Substitutions in a minibinder against a DMP19 domain protein

The target was the DNA mimic protein DMP19 C-terminal domain-containing protein from Planococcaceae.

Target sequence: MWKSIEIHKNQLATHQDRWNACIEAVTENSVPPDQGTPKTAWFAYSYFFEMESGGHEAYFYHLDQVIKEYGDERFLQDTEKALQTIGADQHAAIVRQYGKKIWDLYLQVEEQSKQEDYFYEKLAAADKSYYSCEPSLQEYLETFCEENYQNLMTVLDG

Starting binder: STPPDLQDDLNIAYLLQHWDGPEKSEAIRLLMVVMAIVELKRTIRALETGPDKSGKAQRKLARAQRVLKDYEAGRARLLNEFVGLAKARAAQ

This is the structural model for those sequences.
């Protein structure tokens, strides 16, 4: 269940206000939603947050229990779909091209170091592709927020 | 009790959590990274002091240390961005 923050409309007056509110709304929810605009937001922003922090290794490290419980193929498909829905097709293509392979290598490297060089080679390629995308993922998320913020929070008239 | 460097991270997290300036999204993003660093430092200490010294445990420790280094670089970038925005506003 999505925990909807309550926010007064006078705190949503500028683009910056709405961007701040969208980030707050997503970060109040640690469990992936199962449908709708909240699901799109959760998956796209979660990917964005980790890529802003430490790249794909951080993404898989931070979310590894969520991925294991949700199902790795389903999690990556829903991340790809969320990115497509906001128009970030290049970012979605990175997840499609690299996601399952890097996750499988992530698991294998923990068991034995044989694949370690290949794992880091794939990580570096995926990260480079991500940071090379134009427009950036943030630009797509800003547009998504402007179009959808009302569906992520409870706007109060007062 | 809490190690001093970890306490510094927790003190920063408290300040960011209560930030009420217009840089709120930058503060939230920085807070997320700082809390991830805190969690990583706890995990690293548990692996370093725990009884399991197997090859698998050593690879887990090495991974956690690499991820911490990445997060610390991310924190430095986000902190510079956050401080720069705050200084620019204060100068106006």
């Amino acid at each position: 269940m999505w925990k909807s923050i309550e926010i007064h409309k006078n705190q949503l007056a500028t683009h910056q206000d709405r961007w701040n509110a969208c980030i707050e709304a997503v970060t109040e929810n640690s469990v992936p939603p199962d449908q709708g605009t909240p699901k799109t937001a959760w998956f796209a922003y979660s990917y964005f947050f980790e890529m802003e922090s430490g790249g794909h290794e951080a993404y898989f490290y931070h979310l590894d229990q969520v991925i294991k419980e949700y199902g790795d193929e389903r999690f990556l498909q829903d991340t790809e779909k969320a990115l497509q829905t906001i128009g970030a097709d290049q970012h979605a293509a990175i997840v499609r091209q690299y996601g399952k392979k890097i996750w499988d290598l992530y698991l294998q490297v923990e068991e034995q170091s044989k694949q370690e060089d290949y794992f880091y080679e794939k990580l570096a390629a995926a990260d480079k592709s991500y940071y090379s995308c134009e427009p950036s993922l943030q630009e797509y998320l800003e547009t998504f927020c402007e179009e959808n913020y009302q569906n992520l929070m409870t706007v109060l008239d007062g | 009790s809490t190690p001093p460097d970890l306490q510094d991270d927790l003190n920063i997290a408290y300040l960011l959590q209560h930030w009420d300036g217009p840089e709120k999204s930058e503060a939230i993003r920085l807070l997320m990274v700082v809390m991830a660093i805190v969690e990583l430092k706890r995990t690293i200490r548990a692996l370093e002091t725990g009884p399991d010294k197997s090859g698998k445990a050593q690879r887990k420790l090495a991974r956690a240390q690499r991820v911490l280094k990445d997060y610390e670089a991310g924190r430095a970038r986000l902190l510079n961005e956050f401080v720069g925005l705050a200084k620019a506003r204060a100068a106006q």

All structures and binding effects described here were computed, and none was measured.

The first design changed binder Thr43 to Ile, where the threonine had only grazed target Tyr61. This was predicted to be neutral. Isoleucine made equally little contact, and the starting binder remained the parent, the best design so far.

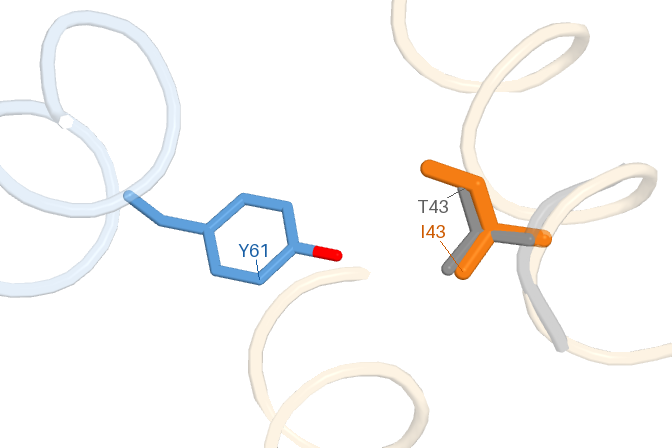
Thr43 to Ile beside target Tyr61, with the old side chain gray, the new one orange and target residues blue. In every panel, a dashed line is a polar contact in that particular model; the text follows the consensus of the predictions, so the two can differ.

The second design changed Arg63 to Tyr, Arg66 to His and Arg77 to Glu. Binder Arg63 had rested on target Tyr61 and Tyr106, Arg66 had bonded to target Glu57 and Tyr120, and Arg77 had skimmed target Glu52 and Ser53. The combination was computed to be strongly unfavorable, and no reliable binding pose emerged. Losing so much positive charge opposite an acidic surface may have been responsible.

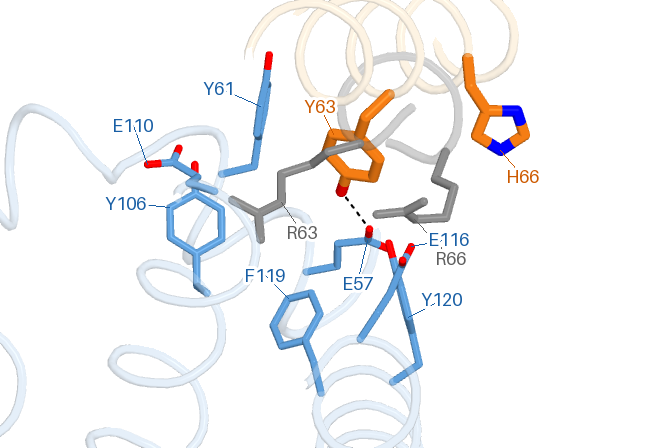
Arg63 to Tyr and Arg66 to His near target Glu57, Tyr61, Tyr106 and Tyr120.

Next came Lys24 to Arg and Arg59 to Gln. The binder's lysine had touched target Asn20 and paired with target Glu24, while its arginine had hydrogen-bonded to the target backbone from Val109 to Glu111. Predicted binding hardly moved, and the parent stayed. Binder Arg24 shifted to target Gln16, and Gln59 kept only the bond to target Val109, suggesting that the lost contacts were dispensable.

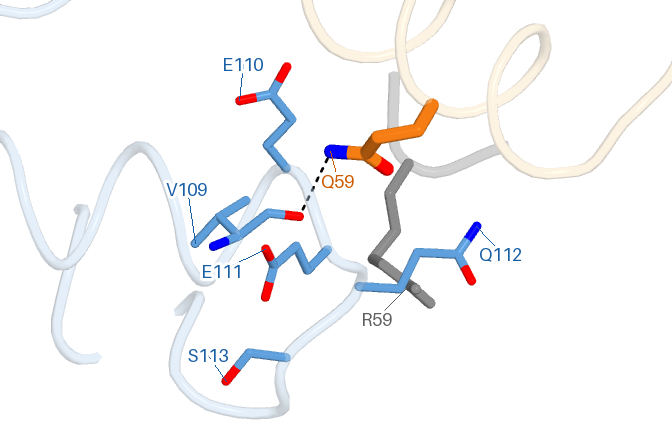
Arg59 to Gln beside target Val109 through Ser113.

The fourth design changed binder Arg29 to Met, at a position that had formed a salt bridge with target Glu52. It outperformed the parent in silico and replaced it. Methionine lay against target Phe48 and Glu52. A flexible nonpolar chain beside an aromatic ring was probably worth more than the ion pair, whose partners must shed water to meet.

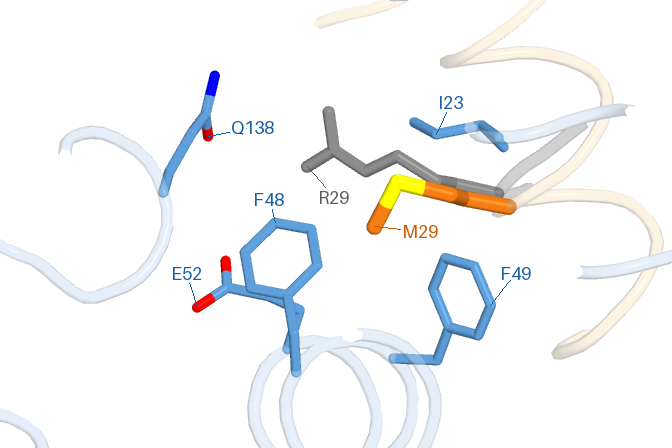
Arg29 to Met near target Phe48, Phe49 and Glu52.

Lys24 to Ser, Ala64 to Gly and Leu78 to Ile followed. Binder Lys24 had leaned on target Asn20, while the alanine and leucine had barely reached target Tyr61 and Glu52, respectively. This design underperformed badly in silico. Binder Ser24 made little contact, and neighboring Ser25 lost its hold on target Asn20. Glycine may also have destabilized its helix, but the effects could not be separated.

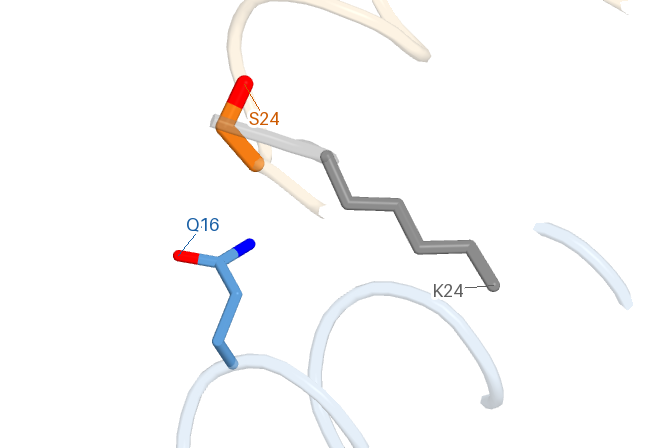
Lys24 to Ser near target Gln16, with the old binder laid onto the new pose.

The sixth design combined Glu26 to Met, Met32 to Tyr and Arg77 to Lys. In the parent, Glu26 had brushed target Gln16, Met32 had covered target Thr27 and Phe49, and Arg77 had bonded to the backbone of target Ser53. The set was predicted to be deleterious. Binder Tyr32 gained hydrogen bonds to target Glu50 and His62, but Met26 and Lys77 made no lasting contact, and Ser25 again let go of target Asn20. The losses may have outweighed the new bonds.

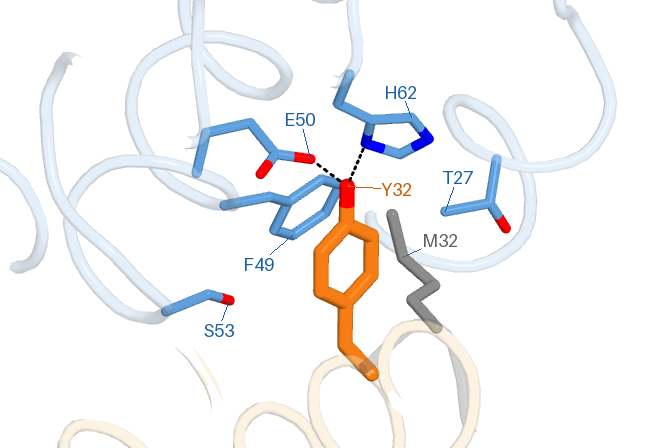
Met32 to Tyr among target Thr27, Phe49, Glu50 and His62.

Then came Met32 to Arg and Arg66 to Gln. The binder's methionine had sat on target Thr27 and Phe49, and its arginine had bonded to target Glu57 and Tyr120. The pair was computed to be favorable and was carried forward. Binder Arg32 still lay on target Phe49 and added a salt bridge to target Glu50, Gln66 stayed against target Tyr120, and Arg77 paired with target Glu52. Arginine plausibly suited position 32 by offering both a nonpolar stem and a charged tip, though neither substitution was tested alone.

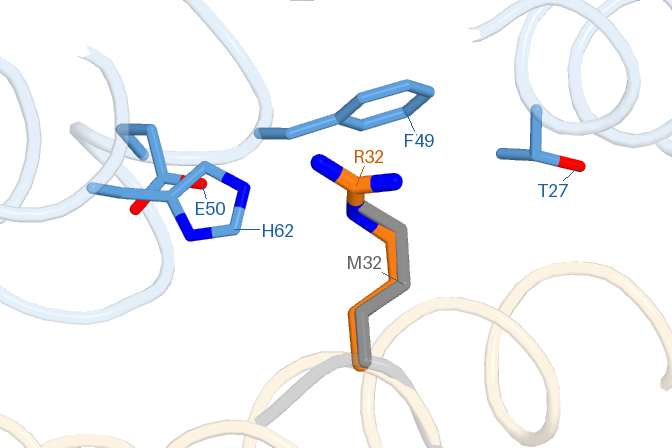
Met32 to Arg near target Thr27, Phe49 and Glu50.

In the eighth design, binder Val67, which had nestled against target Glu57 and Tyr61, went to Met. The prediction was strongly deleterious. Methionine touched the same residues, but binder Arg63 came away from target Tyr61, as though the longer chain had crowded the site.

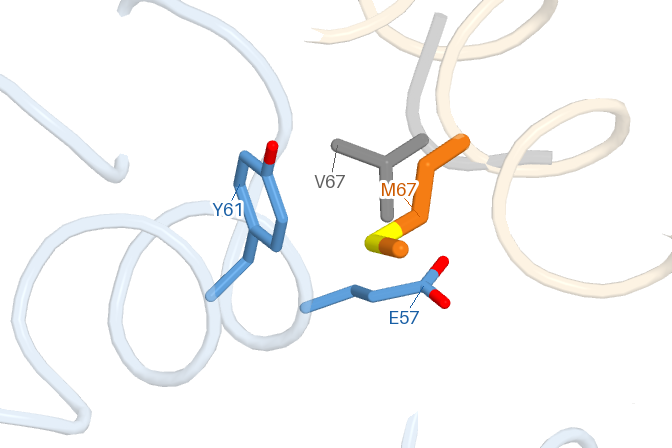
Val67 to Met beside target Glu57 and Tyr61.

The ninth design changed Leu40 to Tyr, Arg63 to Asp and Gln66 to Arg. Binder Leu40 and Arg63 had both touched target Tyr61, Arg63 had also engaged target Tyr106 and Glu110, and Gln66 had rested on target Tyr120. It underperformed by a wide margin in silico, with no dependable pose. Aspartate near the target's glutamates was a plausible cause, as was the bulkier tyrosine.

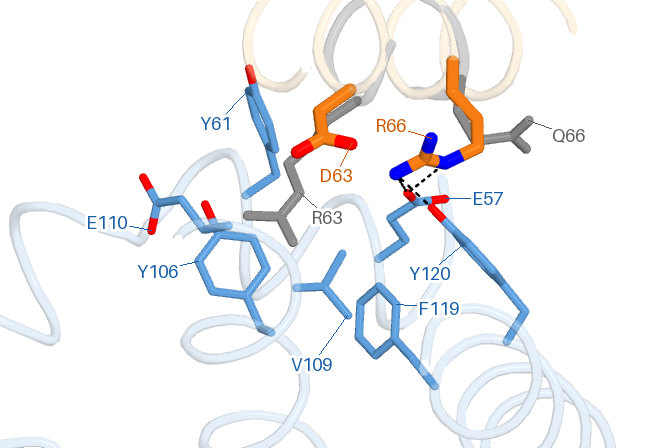
Arg63 to Asp and Gln66 to Arg near target Glu57, Tyr61, Tyr106 and Glu110.

The next substitution was Tyr71 to Asn. The binder's tyrosine had hydrogen-bonded to target Glu50 and lain across target Ser53, Gly54 and Ala58. The change was predicted to be beneficial, giving a new parent. Asparagine bonded to target His62 and the backbone of target Ser53. Binder Met29, Leu40 and Val67 gained contacts with target Phe49, His62 and Ala58, respectively, so the smaller residue may have let the helices settle closer.

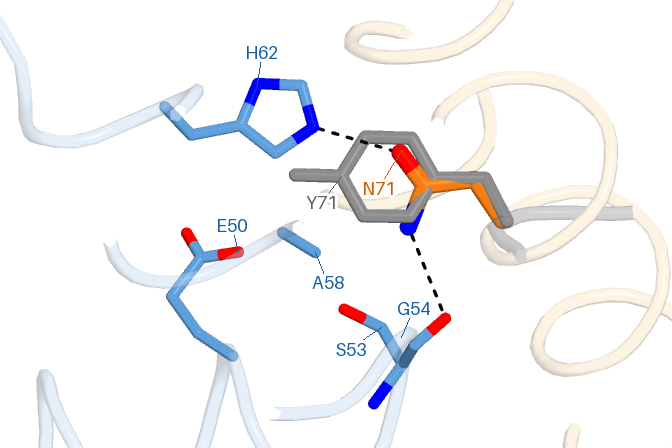
Tyr71 to Asn among target Glu50, Ser53, Ala58 and His62.

The eleventh design paired Glu26 to Tyr with Val67 to Ile. Binder Glu26 had scarcely met target Gln16, whereas Val67 had fitted among target Glu57, Ala58, Tyr61 and His62. The computed result was very unfavorable. Binder Tyr26 only grazed target Gln138, and Ile67 lacked the contact with target His62. Together with the methionine result, this suggested little spare room at position 67, although the tyrosine could have contributed.

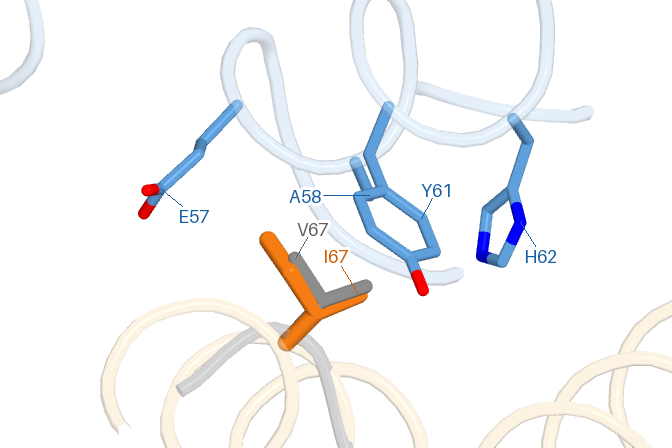
Val67 to Ile among target Glu57, Ala58, Tyr61 and His62.

The twelfth design brought Ser25 to Ala, Arg59 to Asn and Lys60 to Glu. Binder Ser25 had hydrogen-bonded to target Trp19 and Asn20, Arg59 to the target backbone from Val109 to Glu111, and Lys60 had paired with target Glu110. The trio outperformed the parent in silico and was kept. Binder Ala25 fitted against target Trp19, Asn20 and Ile23, retaining the backbone bond to Asn20, while Asn59 and Glu60 largely left the interface. A helix-favoring methyl group may have suited this partly nonpolar patch better than a hydroxyl.

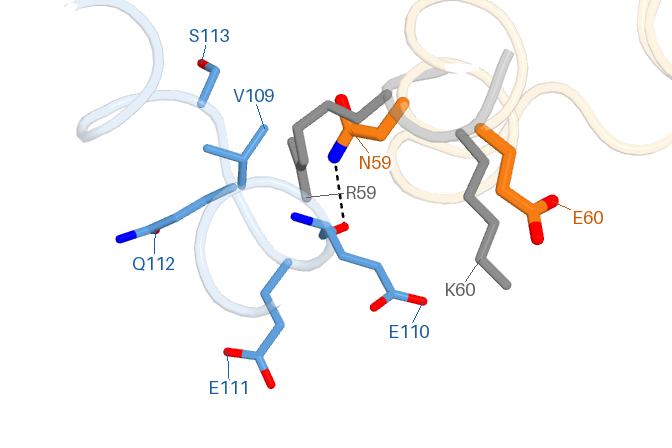
Arg59 to Asn and Lys60 to Glu beside target Val109 through Ser113.

Leu6 to Glu, Asp70 to Gln and Glu81 to Lys were tried together. Of these binder residues only Asp70 had made steady contact, touching target Gly54 close to the like charge of target Glu57. They were predicted to be neutral and were not kept. Binder Gln70 removed that repulsion, and Lys81 bonded to target Gln138. The contacts did not clearly explain why nothing was gained.

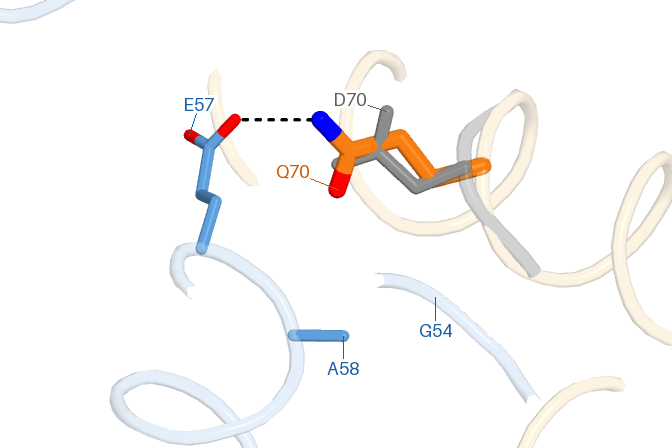
Asp70 to Gln near target Gly54, Glu57 and Ala58.

The fourteenth design changed Ala25 to Ser and Gln66 to Arg. The binder's alanine had touched target Trp19, Asn20 and Ile23, and its glutamine target Glu57 and Tyr120. These reversions were computed to be unfavorable. Serine regained its hydrogen bonds and arginine its salt bridge to target Glu57, but binder Pro22 lost a backbone bond to target Gln16. The restored polar contacts apparently did not repay their cost.

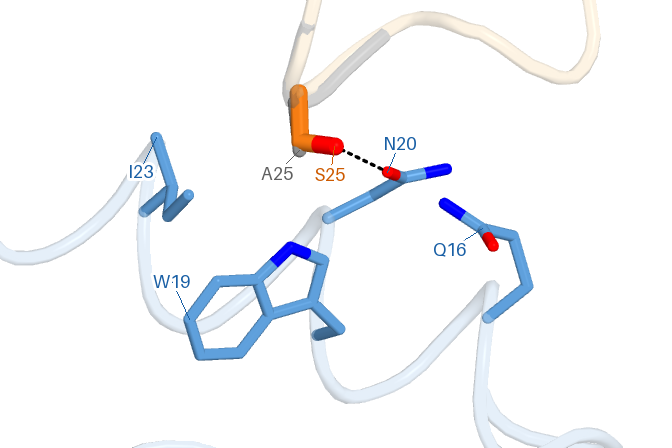
Ala25 to Ser among target Gln16, Trp19, Asn20 and Ile23.

Another design combined Arg63 to Met with Gln66 to Arg. Binder Arg63 had lain on target Tyr61, Tyr106 and Glu110 and bonded to the Tyr106 backbone, while Gln66 had touched target Glu57 and Tyr120. It performed like the parent in silico, and the parent stayed. Binder Met63 kept contact with both of its tyrosines, and Arg66 paired with target Glu57. Packing may therefore have mattered more than charge at position 63, unless Arg66 compensated.

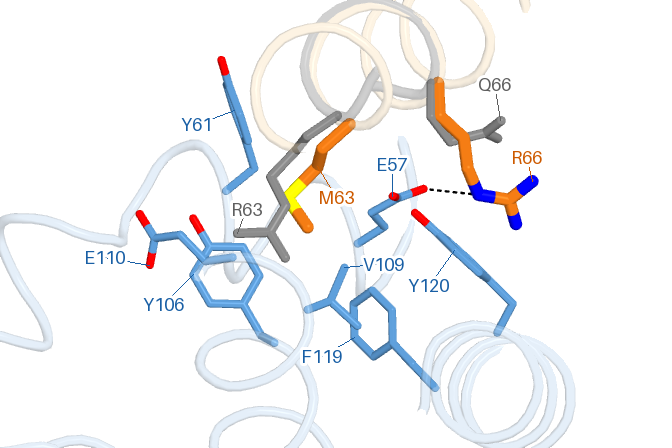
Arg63 to Met and Gln66 to Arg near target Glu57, Tyr61, Tyr106 and Tyr120.

The sixteenth design changed only Ala25 to Ser, where the binder's alanine had met target Trp19, Asn20 and Ile23. This was predicted to be deleterious. Serine hydrogen-bonded to target Trp19 and Asn20 but no longer packed against Ile23. The preference for alanine was thus isolated, and probably reflected the cost of burying a hydroxyl.

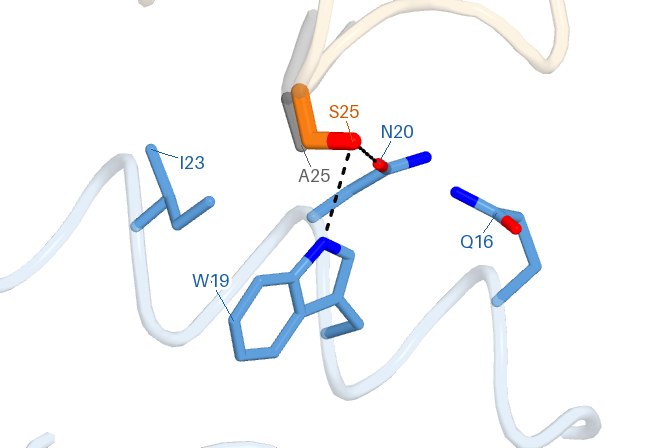
Ala25 to Ser beside target Trp19, Asn20 and Ile23.

The twelfth design was the best overall, far outperforming the start in silico with a confidently modelled interface. It carried Ser25 to Ala, Arg29 to Met, Met32 to Arg, Arg59 to Asn, Lys60 to Glu, Arg66 to Gln and Tyr71 to Asn.

Its sequence: STPPDLQDDLNIAYLLQHWDGPEKAEAIMLLRVVMAIVELKRTIRALETGPDKSGKAQNELARAQQVLKDNEAGRARLLNEFVGLAKARAAQ

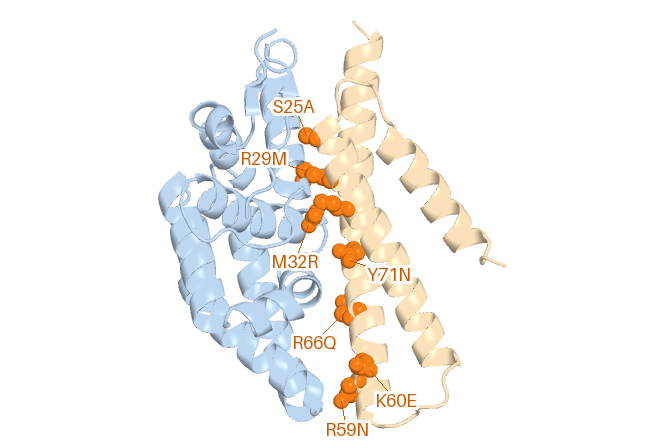
The whole final complex, with the target pale blue, the binder pale orange and side chains that differ from the start as orange spheres.

Against this acidic target, the predictions favored close fit with selectively placed charge. On the binder's second helix, they favored a small nonpolar Ala25 against target Trp19 and Ile23, and a flexible nonpolar Met29 against target Phe48 and Phe49. Binder Arg32, reaching target Glu50, was favored in combination with Gln66, while Ile28 and Leu40 supplied further packing.

On the third helix, they favored a compact Val67 against target Tyr61, a small polar Asn71 bonding to target Ser53 and His62, and a long side chain at 63 spanning target Tyr61 and Tyr106. Positive charge at binder positions 59, 60 and 66 appeared dispensable. The predictions argued against serine at 25, larger residues at 67 and, less certainly, aspartate or tyrosine at 63. An added hydrogen bond or salt bridge was not in itself a sign of stronger predicted binding.